Mutating a nanobody against a Cellvibrio ABM domain protein

The surface this nanobody covers combines helices, strands and proline-bearing loops, with charged side chains among the nonpolar ones. It belongs to an ABM domain-containing protein from an unclassified Cellvibrio. All structures here are computer models, and each effect on binding is predicted from them, not measured.

Target sequence: MAITRINNFEAKVGSEQKLYEFLQSVISVVKNCPGCIGCQLLRSTENSANLVIVEQWDSIEAHRNAASAIPPEQLKAAYDFFATPPSGSYYTE

Starting nanobody: QVQLVESGGGLVQAGGSLRLSCAASGFTSSDYFIYWYRQAPGKEREWVAAILPDDTGTEYADSVKGRFTISRDNAKNTVYLQMNSLKPEDTAVYYCYVYNYLGYWGQGTQVTVSA

Backbone model:
């Protein structure tokens, strides 16, 4: 049974476009992870600093295993774009 | 598989201290941001502290500055939260969280501070 993961992000004032571009690169990496069915980057229509990535996975286990395939070097540069720490949760129908 | 396991919670009187541990496995914790969050009954989860990659810095929510200290022992792949001068309002389940492009929570550890 597929599982949905929703990750929440908030950009610092002035970093909205940079965070968006970073998250596009995250999408490119995540969609190629084994067990990822798909993922989509969304912007809030009410506040452009708020973004979400909605991911579909074969299972929670597939999501947990994907982290071992993702190198850390780009993440350090992106930290300066976050107004608040990212967070996320799993959802089912 | 990425795992985070919190421990060290318990019951403590106001003014007391506790040290929480977050044992990481399946990844090298010094490569990533590790955060402590907490969730009090009936409230939303709130951020408490962060430790930056390569131990290059720490950050704290205003409500805990000067009382809480986050640290990392890279040999044990473990992050700590030293909580001093505890108040009843610090009562919550404490979670660690790693953002590694995907984001993972630990199971949480209960901290209860009695008046």
């Amino acid at each position: 049974m597929a599982i949905t993961r929703i990750n929440n992000f908030e950009a610092k004032v002035g970093s909205e476009q940079k965070l968006y571009e970073f998250l596009q690169s995250v999408i490119s990496v995540v969609k190629n992870c084994p067990g990822c069915i798909g993922c989509q980057l969304l912007r809030s229509t009410e506040n452009s600093a708020n973004l979400v990535i909605v991911e579909q996975w074969d299972s929670i286990e597939a999501h947990r295993n994907a982290a071992s395939a993702i190198p850390p070097e780009q993440l350090k540069a992106a930290y300066d774009f976050f107004a608040t720490p990212p967070s996320g949760s799993y959802y089912t129908e | 598989q990425v795992q985070l396991v919190e421990s060290g919670g318990g019951l403590v009187q106001a003014g007391g201290s506790l040290r929480l541990s977050c044992a990481a496995s399946g990844f090298t914790s010094s490569d990533y941001f590790i955060y402590w969050y907490r969730q009090a009954p009936g409230k939303e989860r709130e951020w408490v502290a962060a430790i930056l990659p390569d131990d290059t810095g720490t950050e704290y929510a205003d409500s805990v500055k000067g009382r809480f200290t986050i640290s990392r022992d890279n040999a044990k792949n473990t992050v700590y939260l030293q909580m001093n001068s505890l108040k009843p309002e610090d009562t919550a389940v404490y979670y660690c969280y790693v953002y590694n492009y995907l984001g993972y929570w630990g199971q949480g550890t209960q901290v209860t501070v009695s008046a």

Residues are numbered sequentially along each chain, not by an antibody scheme. Mutations are always in the binder, and the partners they touch are in the target. Each mutant is compared with the parent sequence, the best design so far.

What does Pro53 to Tyr do in CDR2, where the proline rests against the target's Lys76?

Prediction: The mutant comes out about level and is not kept. The binder shifts and the tyrosine finds no steady partner, while contacts gained and lost elsewhere may cancel out.

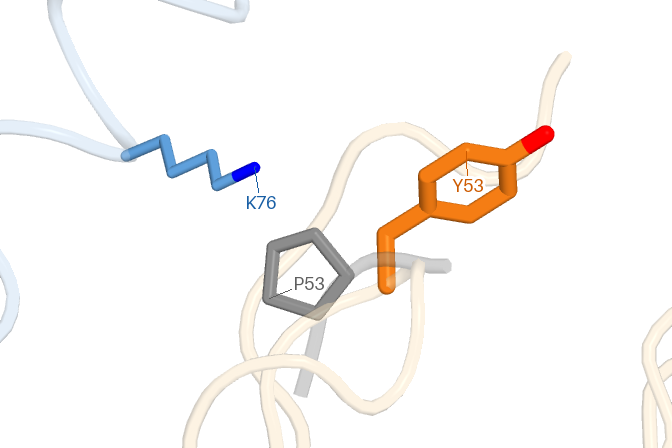
Pro53 to Tyr near Lys76, with the old side chain gray, the new one orange and target residues blue. Here and below, any dashes link polar atoms that lie close in one sampled model; the discussion ignores those that don't recur across predictions.

In CDR1, the binder's Tyr32 touches Pro72 and Leu75 and hydrogen-bonds to the Ile70 backbone. What follows from Tyr32 to Phe?

Prediction: Expected binding is essentially unchanged, and the parent sequence stays. Phenylalanine loses the hydrogen bond but keeps both nonpolar contacts, suggesting that the hydroxyl is dispensable here.

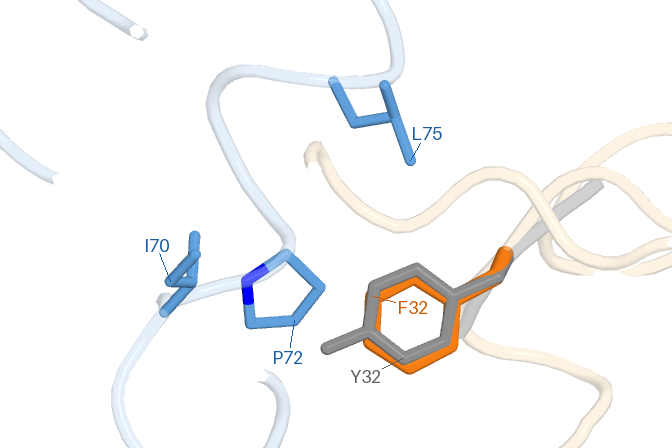
Tyr32 to Phe beside target Ile70, Pro72 and Leu75.

How about Phe33 to Val in CDR1 with Asn100 to Thr in CDR3? The phenylalanine lies against Tyr79, and the asparagine grazes Ala67, Ile70 and Leu75.

Prediction: The pair is favored by the calculation and carried forward. Val33 still meets Tyr79 and adds a backbone hydrogen bond to it, Thr100 makes only light contact, and the binder's Asp31 gains a salt bridge to Lys76. These polar links may explain the gain, though neither mutation can be credited alone.

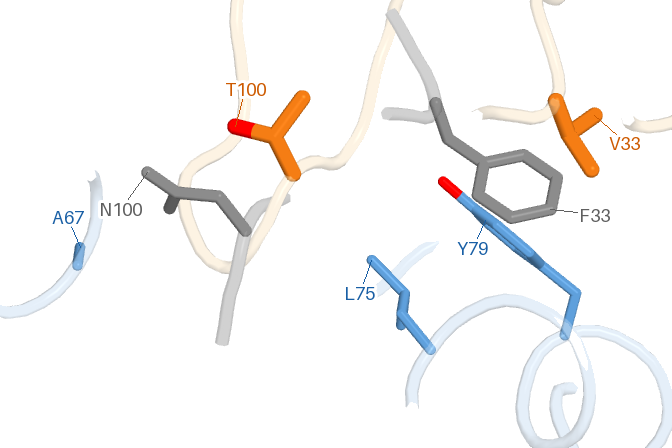
Phe33 to Val and Asn100 to Thr with target Ala67, Leu75 and Tyr79.

What if CDR3 takes Tyr101 to Phe and Leu102 to Ala? The tyrosine sits among Phe22, Val26, Ile70 and Leu75, hydrogen-bonding to the Leu75 backbone, while the leucine covers His63, Arg64 and Ala67.

Prediction: The calculation sees little difference, so neither is adopted. Phe101 touches Val26, Ala67 and Ile70, and Ala102 hardly reaches the target. The retained ring may be enough in this pose.

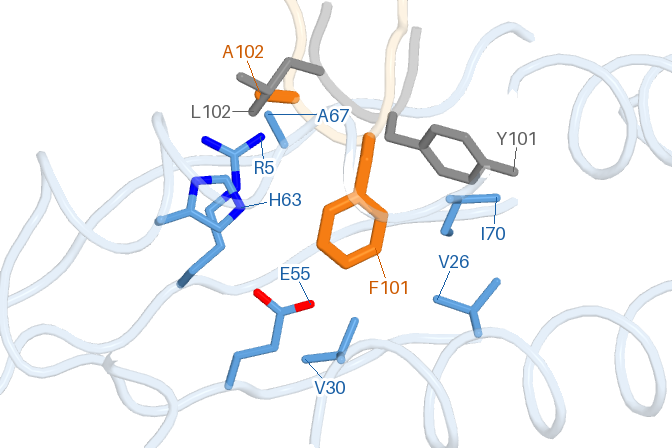
Tyr101 to Phe and Leu102 to Ala near target Val26, His63, Ala67 and Ile70.

And if Leu102 to Ala, trimming that same side chain, is paired with Val33 to Asn, next to the target's Tyr79?

Prediction: This mutant outperforms in silico and becomes the parent sequence. Asn33 keeps valine's contacts, Ala102 skims Arg5, Asn7 and His63, and the binder's Tyr99 gains packing against Tyr79 and Pro85. The benefit may come from CDR3 settling differently.

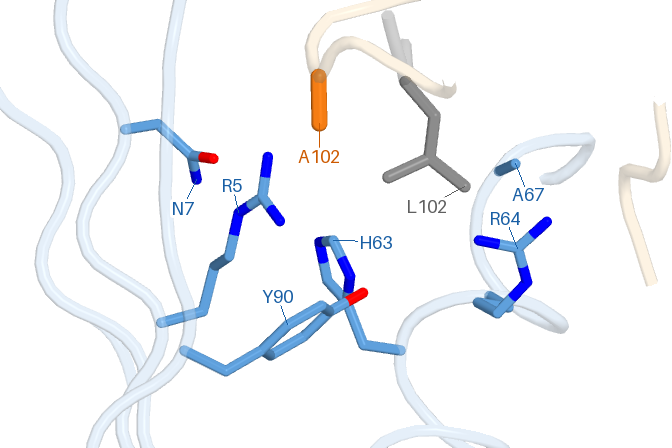
Leu102 to Ala near target Arg5, Asn7, His63, Arg64 and Ala67.

What comes of Asp31 to Ser in CDR1 with Tyr97 to Arg in CDR3? The aspartate touches Pro72 and pairs with Lys76; the tyrosine leans on Pro85 and hydrogen-bonds to the Pro86 backbone.

Prediction: The mutant falls far behind and is dropped. It cannot be placed reliably on the target, and losing either the salt bridge or the ring against proline could be responsible.

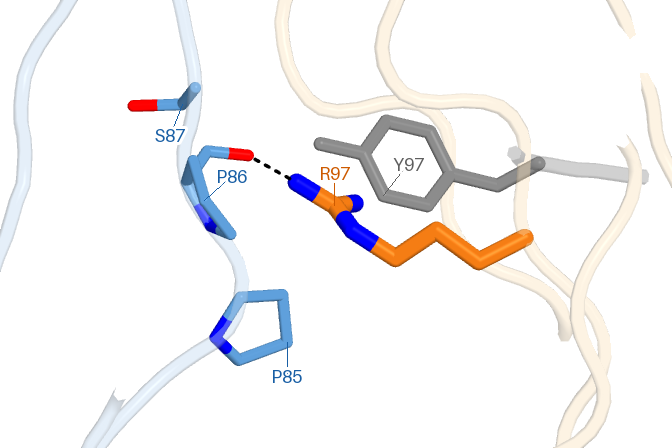
Tyr97 to Arg beside target Pro85, Pro86 and Ser87.

How does CDR3 respond to Tyr99 to Ser with Tyr101 to Phe? Tyr99 contacts Tyr79, Phe82, Pro85 and Pro86. Tyr101 now lies among Val26, Val30, Ile53 and Ile70 and hydrogen-bonds to Glu55.

Prediction: A weaker binder is expected, so both tyrosines stay. Ser99 keeps only a backbone hydrogen bond to Tyr79, and Phe101 loses Ile53 and Glu55. Reduced packing and the missing bond to Glu55 are both plausible causes.

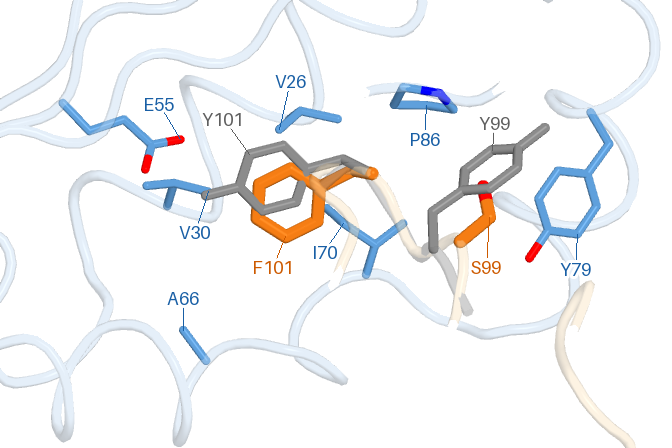
Tyr99 to Ser and Tyr101 to Phe with target Val26, Val30, Glu55, Tyr79 and Pro86.

What does Pro53 to Tyr do in the current parent sequence, where the proline touches both Lys76 and Tyr79?

Prediction: It comes out ahead and is kept. Tyrosine meets the same partners, perhaps covering them more fully with its broad ring. The same mutation made no difference earlier, so its value appears to depend on the surrounding sequence.

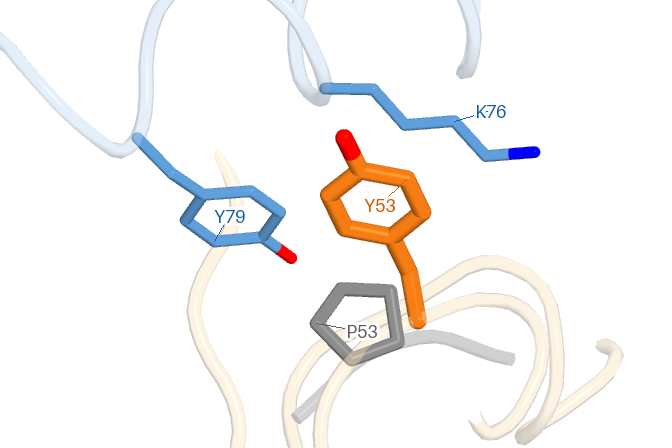
Pro53 to Tyr against target Lys76 and Tyr79.

The binder's Asp31 and Asp54 both form salt bridges with Lys76, and Asp31 also touches Pro72. What about Asp31 to Phe with Asp54 to Glu in CDR2?

Prediction: The calculation strongly disfavors the pair, which is set aside. Phe31 keeps Pro72 but cannot form a salt bridge. Glu54 still pairs with Lys76 but lies near the target's Glu73, so repulsion may add to the cost.

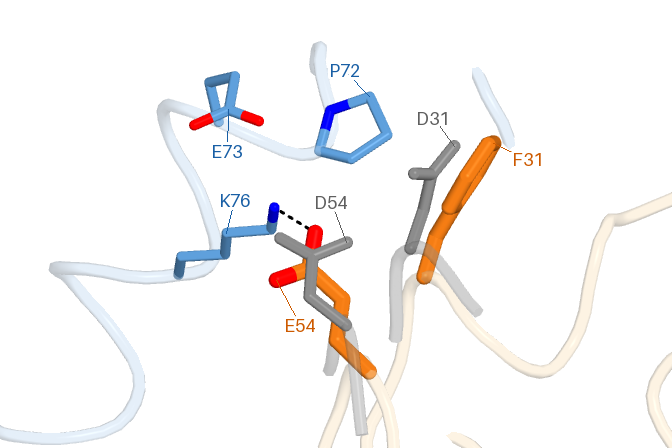
Asp31 to Phe and Asp54 to Glu with target Pro72, Glu73 and Lys76.

What happens with Asp31 to Arg alone, reversing the charge that faces Lys76?

Prediction: Much weaker binding is expected, and aspartate stays. Arginine keeps the Pro72 contact and bridges to Glu73 instead. That new pairing apparently cannot replace the one with Lys76.

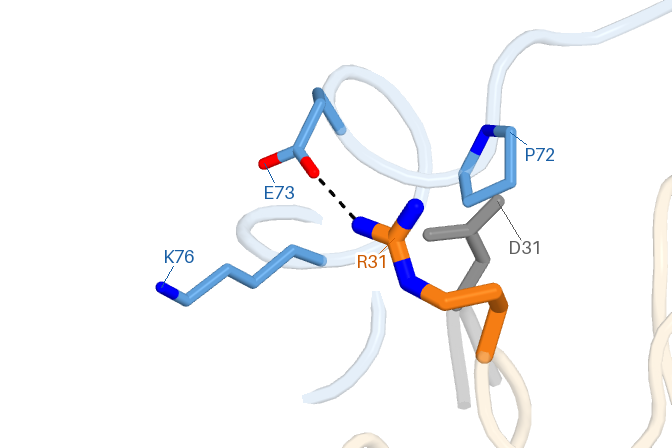
Asp31 to Arg near target Pro72, Glu73 and Lys76.

The binder's Tyr101 occupies a pocket of Phe9, Val26, Val30, Ile53 and Ile70, with a hydrogen bond to Glu55. How does Tyr101 to Arg fare?

Prediction: It underperforms badly in silico and is discarded. No dependable binding arrangement emerges. Although arginine could in principle pair with Glu55, the mostly nonpolar pocket probably suits its charge poorly.

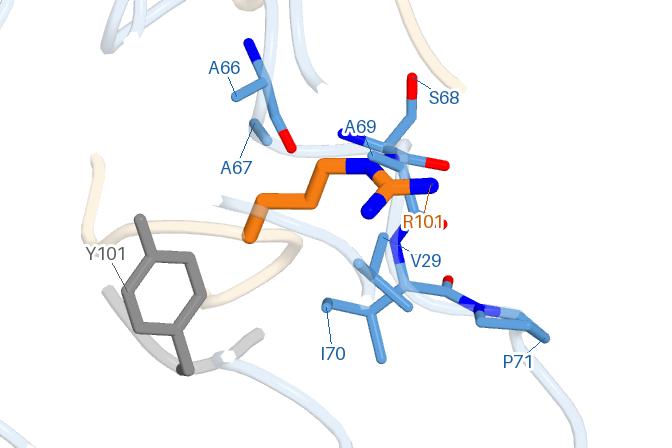
Tyr101 to Arg, overlaid on the parent pose, near target Val29, Ala67 and Ile70.

What of Thr100 to Ile with Tyr104 to Arg in CDR3? The threonine now touches Ala67 and Leu75 and hydrogen-bonds to the Ala67 backbone, while the tyrosine rests on Arg64 and Ala67.

Prediction: The parent sequence stays well ahead. Ile100 retains only the packing against Ala67. Arg104 touches Arg64 and bonds to its backbone but brings two positive charges together, so repulsion or threonine's lost bond may be the cause.

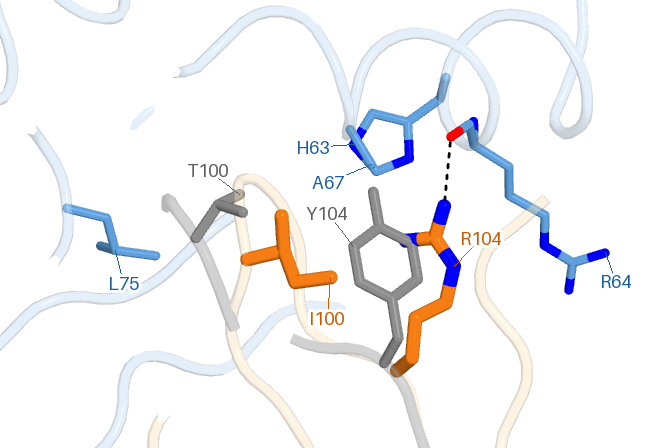
Thr100 to Ile and Tyr104 to Arg with target His63, Arg64, Ala67 and Leu75.

Where does Asp54 to Phe lead, at the CDR2 position that pairs with Lys76?

Prediction: The mutant is heavily disfavored and goes no further. Its placement on the target is uncertain, but removing a negative partner for the lysine is the simplest explanation.

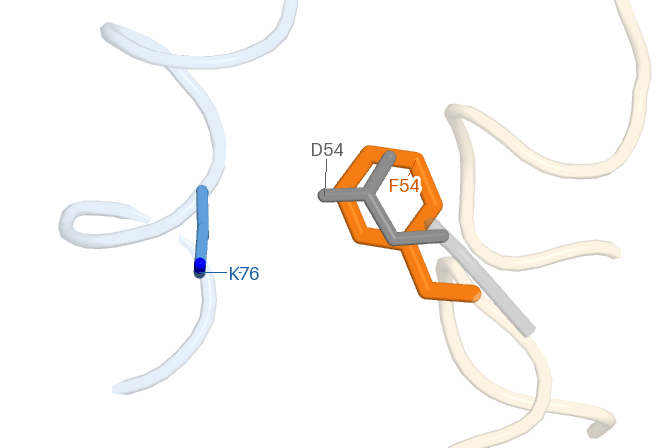
Asp54 to Phe beside target Lys76.

What is the effect of Tyr32 to Ala, where the ring now leans on Leu75?

Prediction: This is expected to be a far weaker binder, so tyrosine remains. Alanine loses Leu75 and only brushes Tyr79, and the binder's Thr100 loses its hydrogen bond. Since phenylalanine was tolerated earlier, the ring probably matters, perhaps also as a support for CDR3.

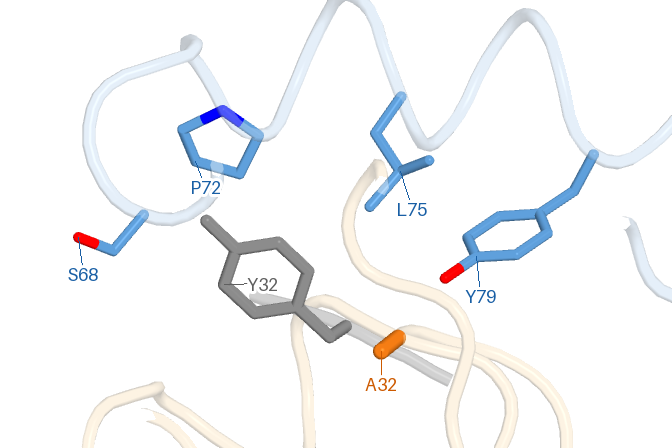
Tyr32 to Ala near target Ser68, Pro72, Leu75 and Tyr79.

How do Tyr101 to Asn and Gly103 to Asn work together in CDR3? The tyrosine fills the pocket by Glu55, and the glycine lightly touches Arg5.

Prediction: They come out far behind and are not retained. The model finds no trustworthy pose. Losing the ring is a likely cause, though the glycine's replacement may contribute.

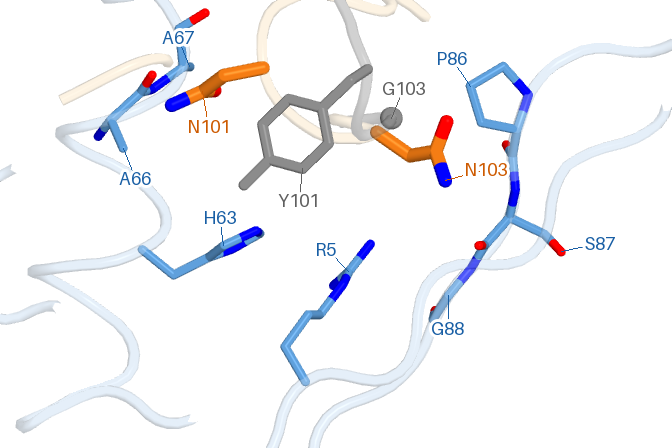
Tyr101 to Asn and Gly103 to Asn, overlaid on the parent pose, near target Arg5, His63 and Ala67.

And Tyr101 to Ser by itself, offering that pocket a small side chain with a hydroxyl?

Prediction: It underperforms by a wide margin in silico and is rejected. The binding geometry is unresolved, but serine is presumably too short to fill the pocket or reach Glu55.

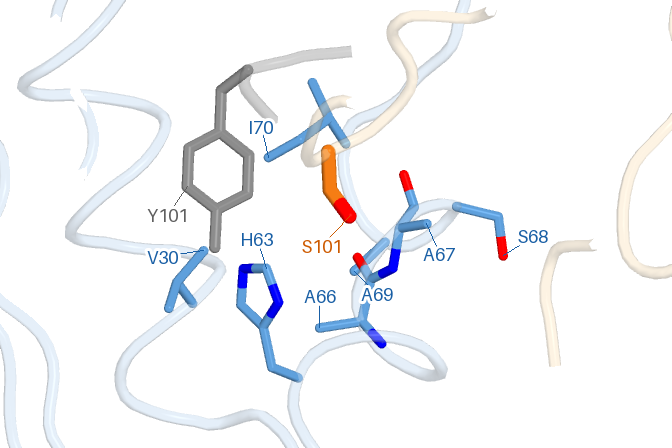
Tyr101 to Ser, overlaid on the parent pose, near target Val30, His63 and Ile70.

What results from Tyr32 to Arg with Tyr99 to Pro? The first ring touches Leu75, and the second spans Tyr79, Phe82, Pro85 and Pro86.

Prediction: The calculation greatly prefers the parent sequence. Arg32 still reaches Leu75. Pro99 keeps both target prolines and makes a backbone hydrogen bond to Tyr79, but no longer packs against Tyr79 or Phe82. Either missing ring could account for the drop.

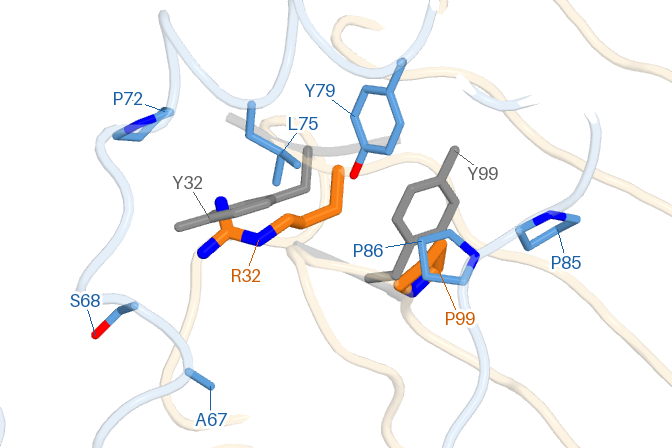
Tyr32 to Arg and Tyr99 to Pro with target Leu75, Tyr79, Pro85 and Pro86.

What about Thr100 to Asn, restoring the starting residue where threonine touches Leu75 and Ala67 and bonds to the latter's backbone?

Prediction: The two are roughly tied, and threonine stays. Asparagine only grazes Ala67, Ser68 and Leu75, so threonine's hydrogen bond seems to count for little, or is offset by contacts gained elsewhere.

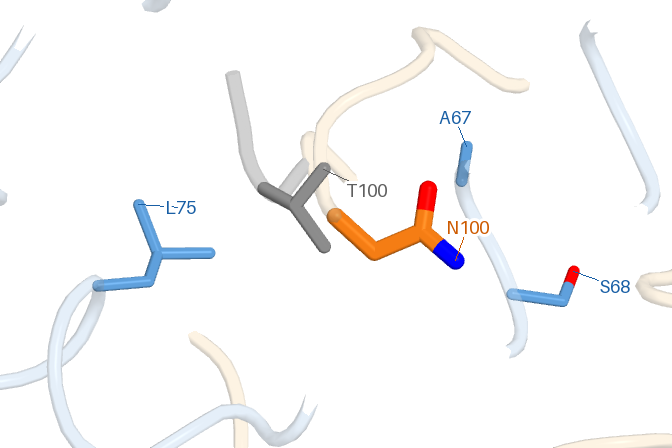
Thr100 to Asn near target Ala67, Ser68 and Leu75.

The best design overall carries Phe33 to Asn, Pro53 to Tyr, Asn100 to Thr and Leu102 to Ala. It comes out far ahead of the starting nanobody in the prediction, with a confidently modelled interface.

Final sequence: QVQLVESGGGLVQAGGSLRLSCAASGFTSSDYNIYWYRQAPGKEREWVAAILYDDTGTEYADSVKGRFTISRDNAKNTVYLQMNSLKPEDTAVYYCYVYTYAGYWGQGTQVTVSA

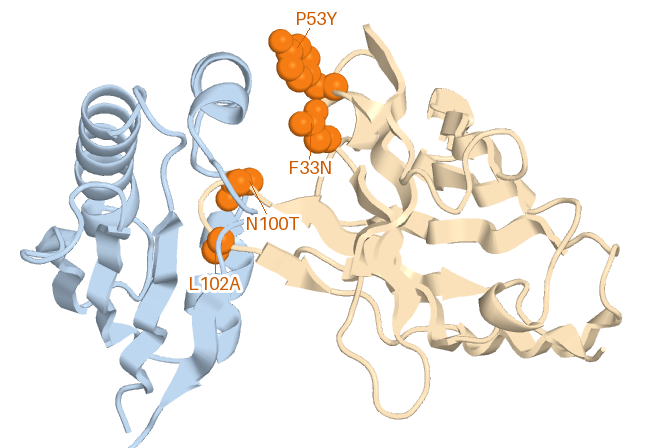
The final complex, with the target pale blue, the binder pale orange and side chains that differ from the start as orange spheres.

Against this target, the predictions favor aromatic rings on the nonpolar patches and acids around Lys76. The binder's Tyr101 fills the pocket lined by Phe9, Val26, Val30, Ile53 and Ile70 while bonding to Glu55, and a ring at position 32 covers Leu75. Aspartates at binder positions 31 and 54 both pair with Lys76. Tyrosines at 97 and 99 meet the target's Pro85 region, and another at 104 meets Arg64 and Ala67, though these three were changed only in double mutants.

The calculation also favors tyrosine at binder position 53 once Asn33, Thr100 and Ala102 are present. Those smaller residues arrived in paired mutations, so their separate merits are uncertain, and position 100 accepts asparagine about equally well. The predictions argue against small or positively charged residues at 101, stripping the ring from 32, and giving up either acid facing Lys76. More tentatively, they discourage placing like charges beside the target's Glu73 or Arg64.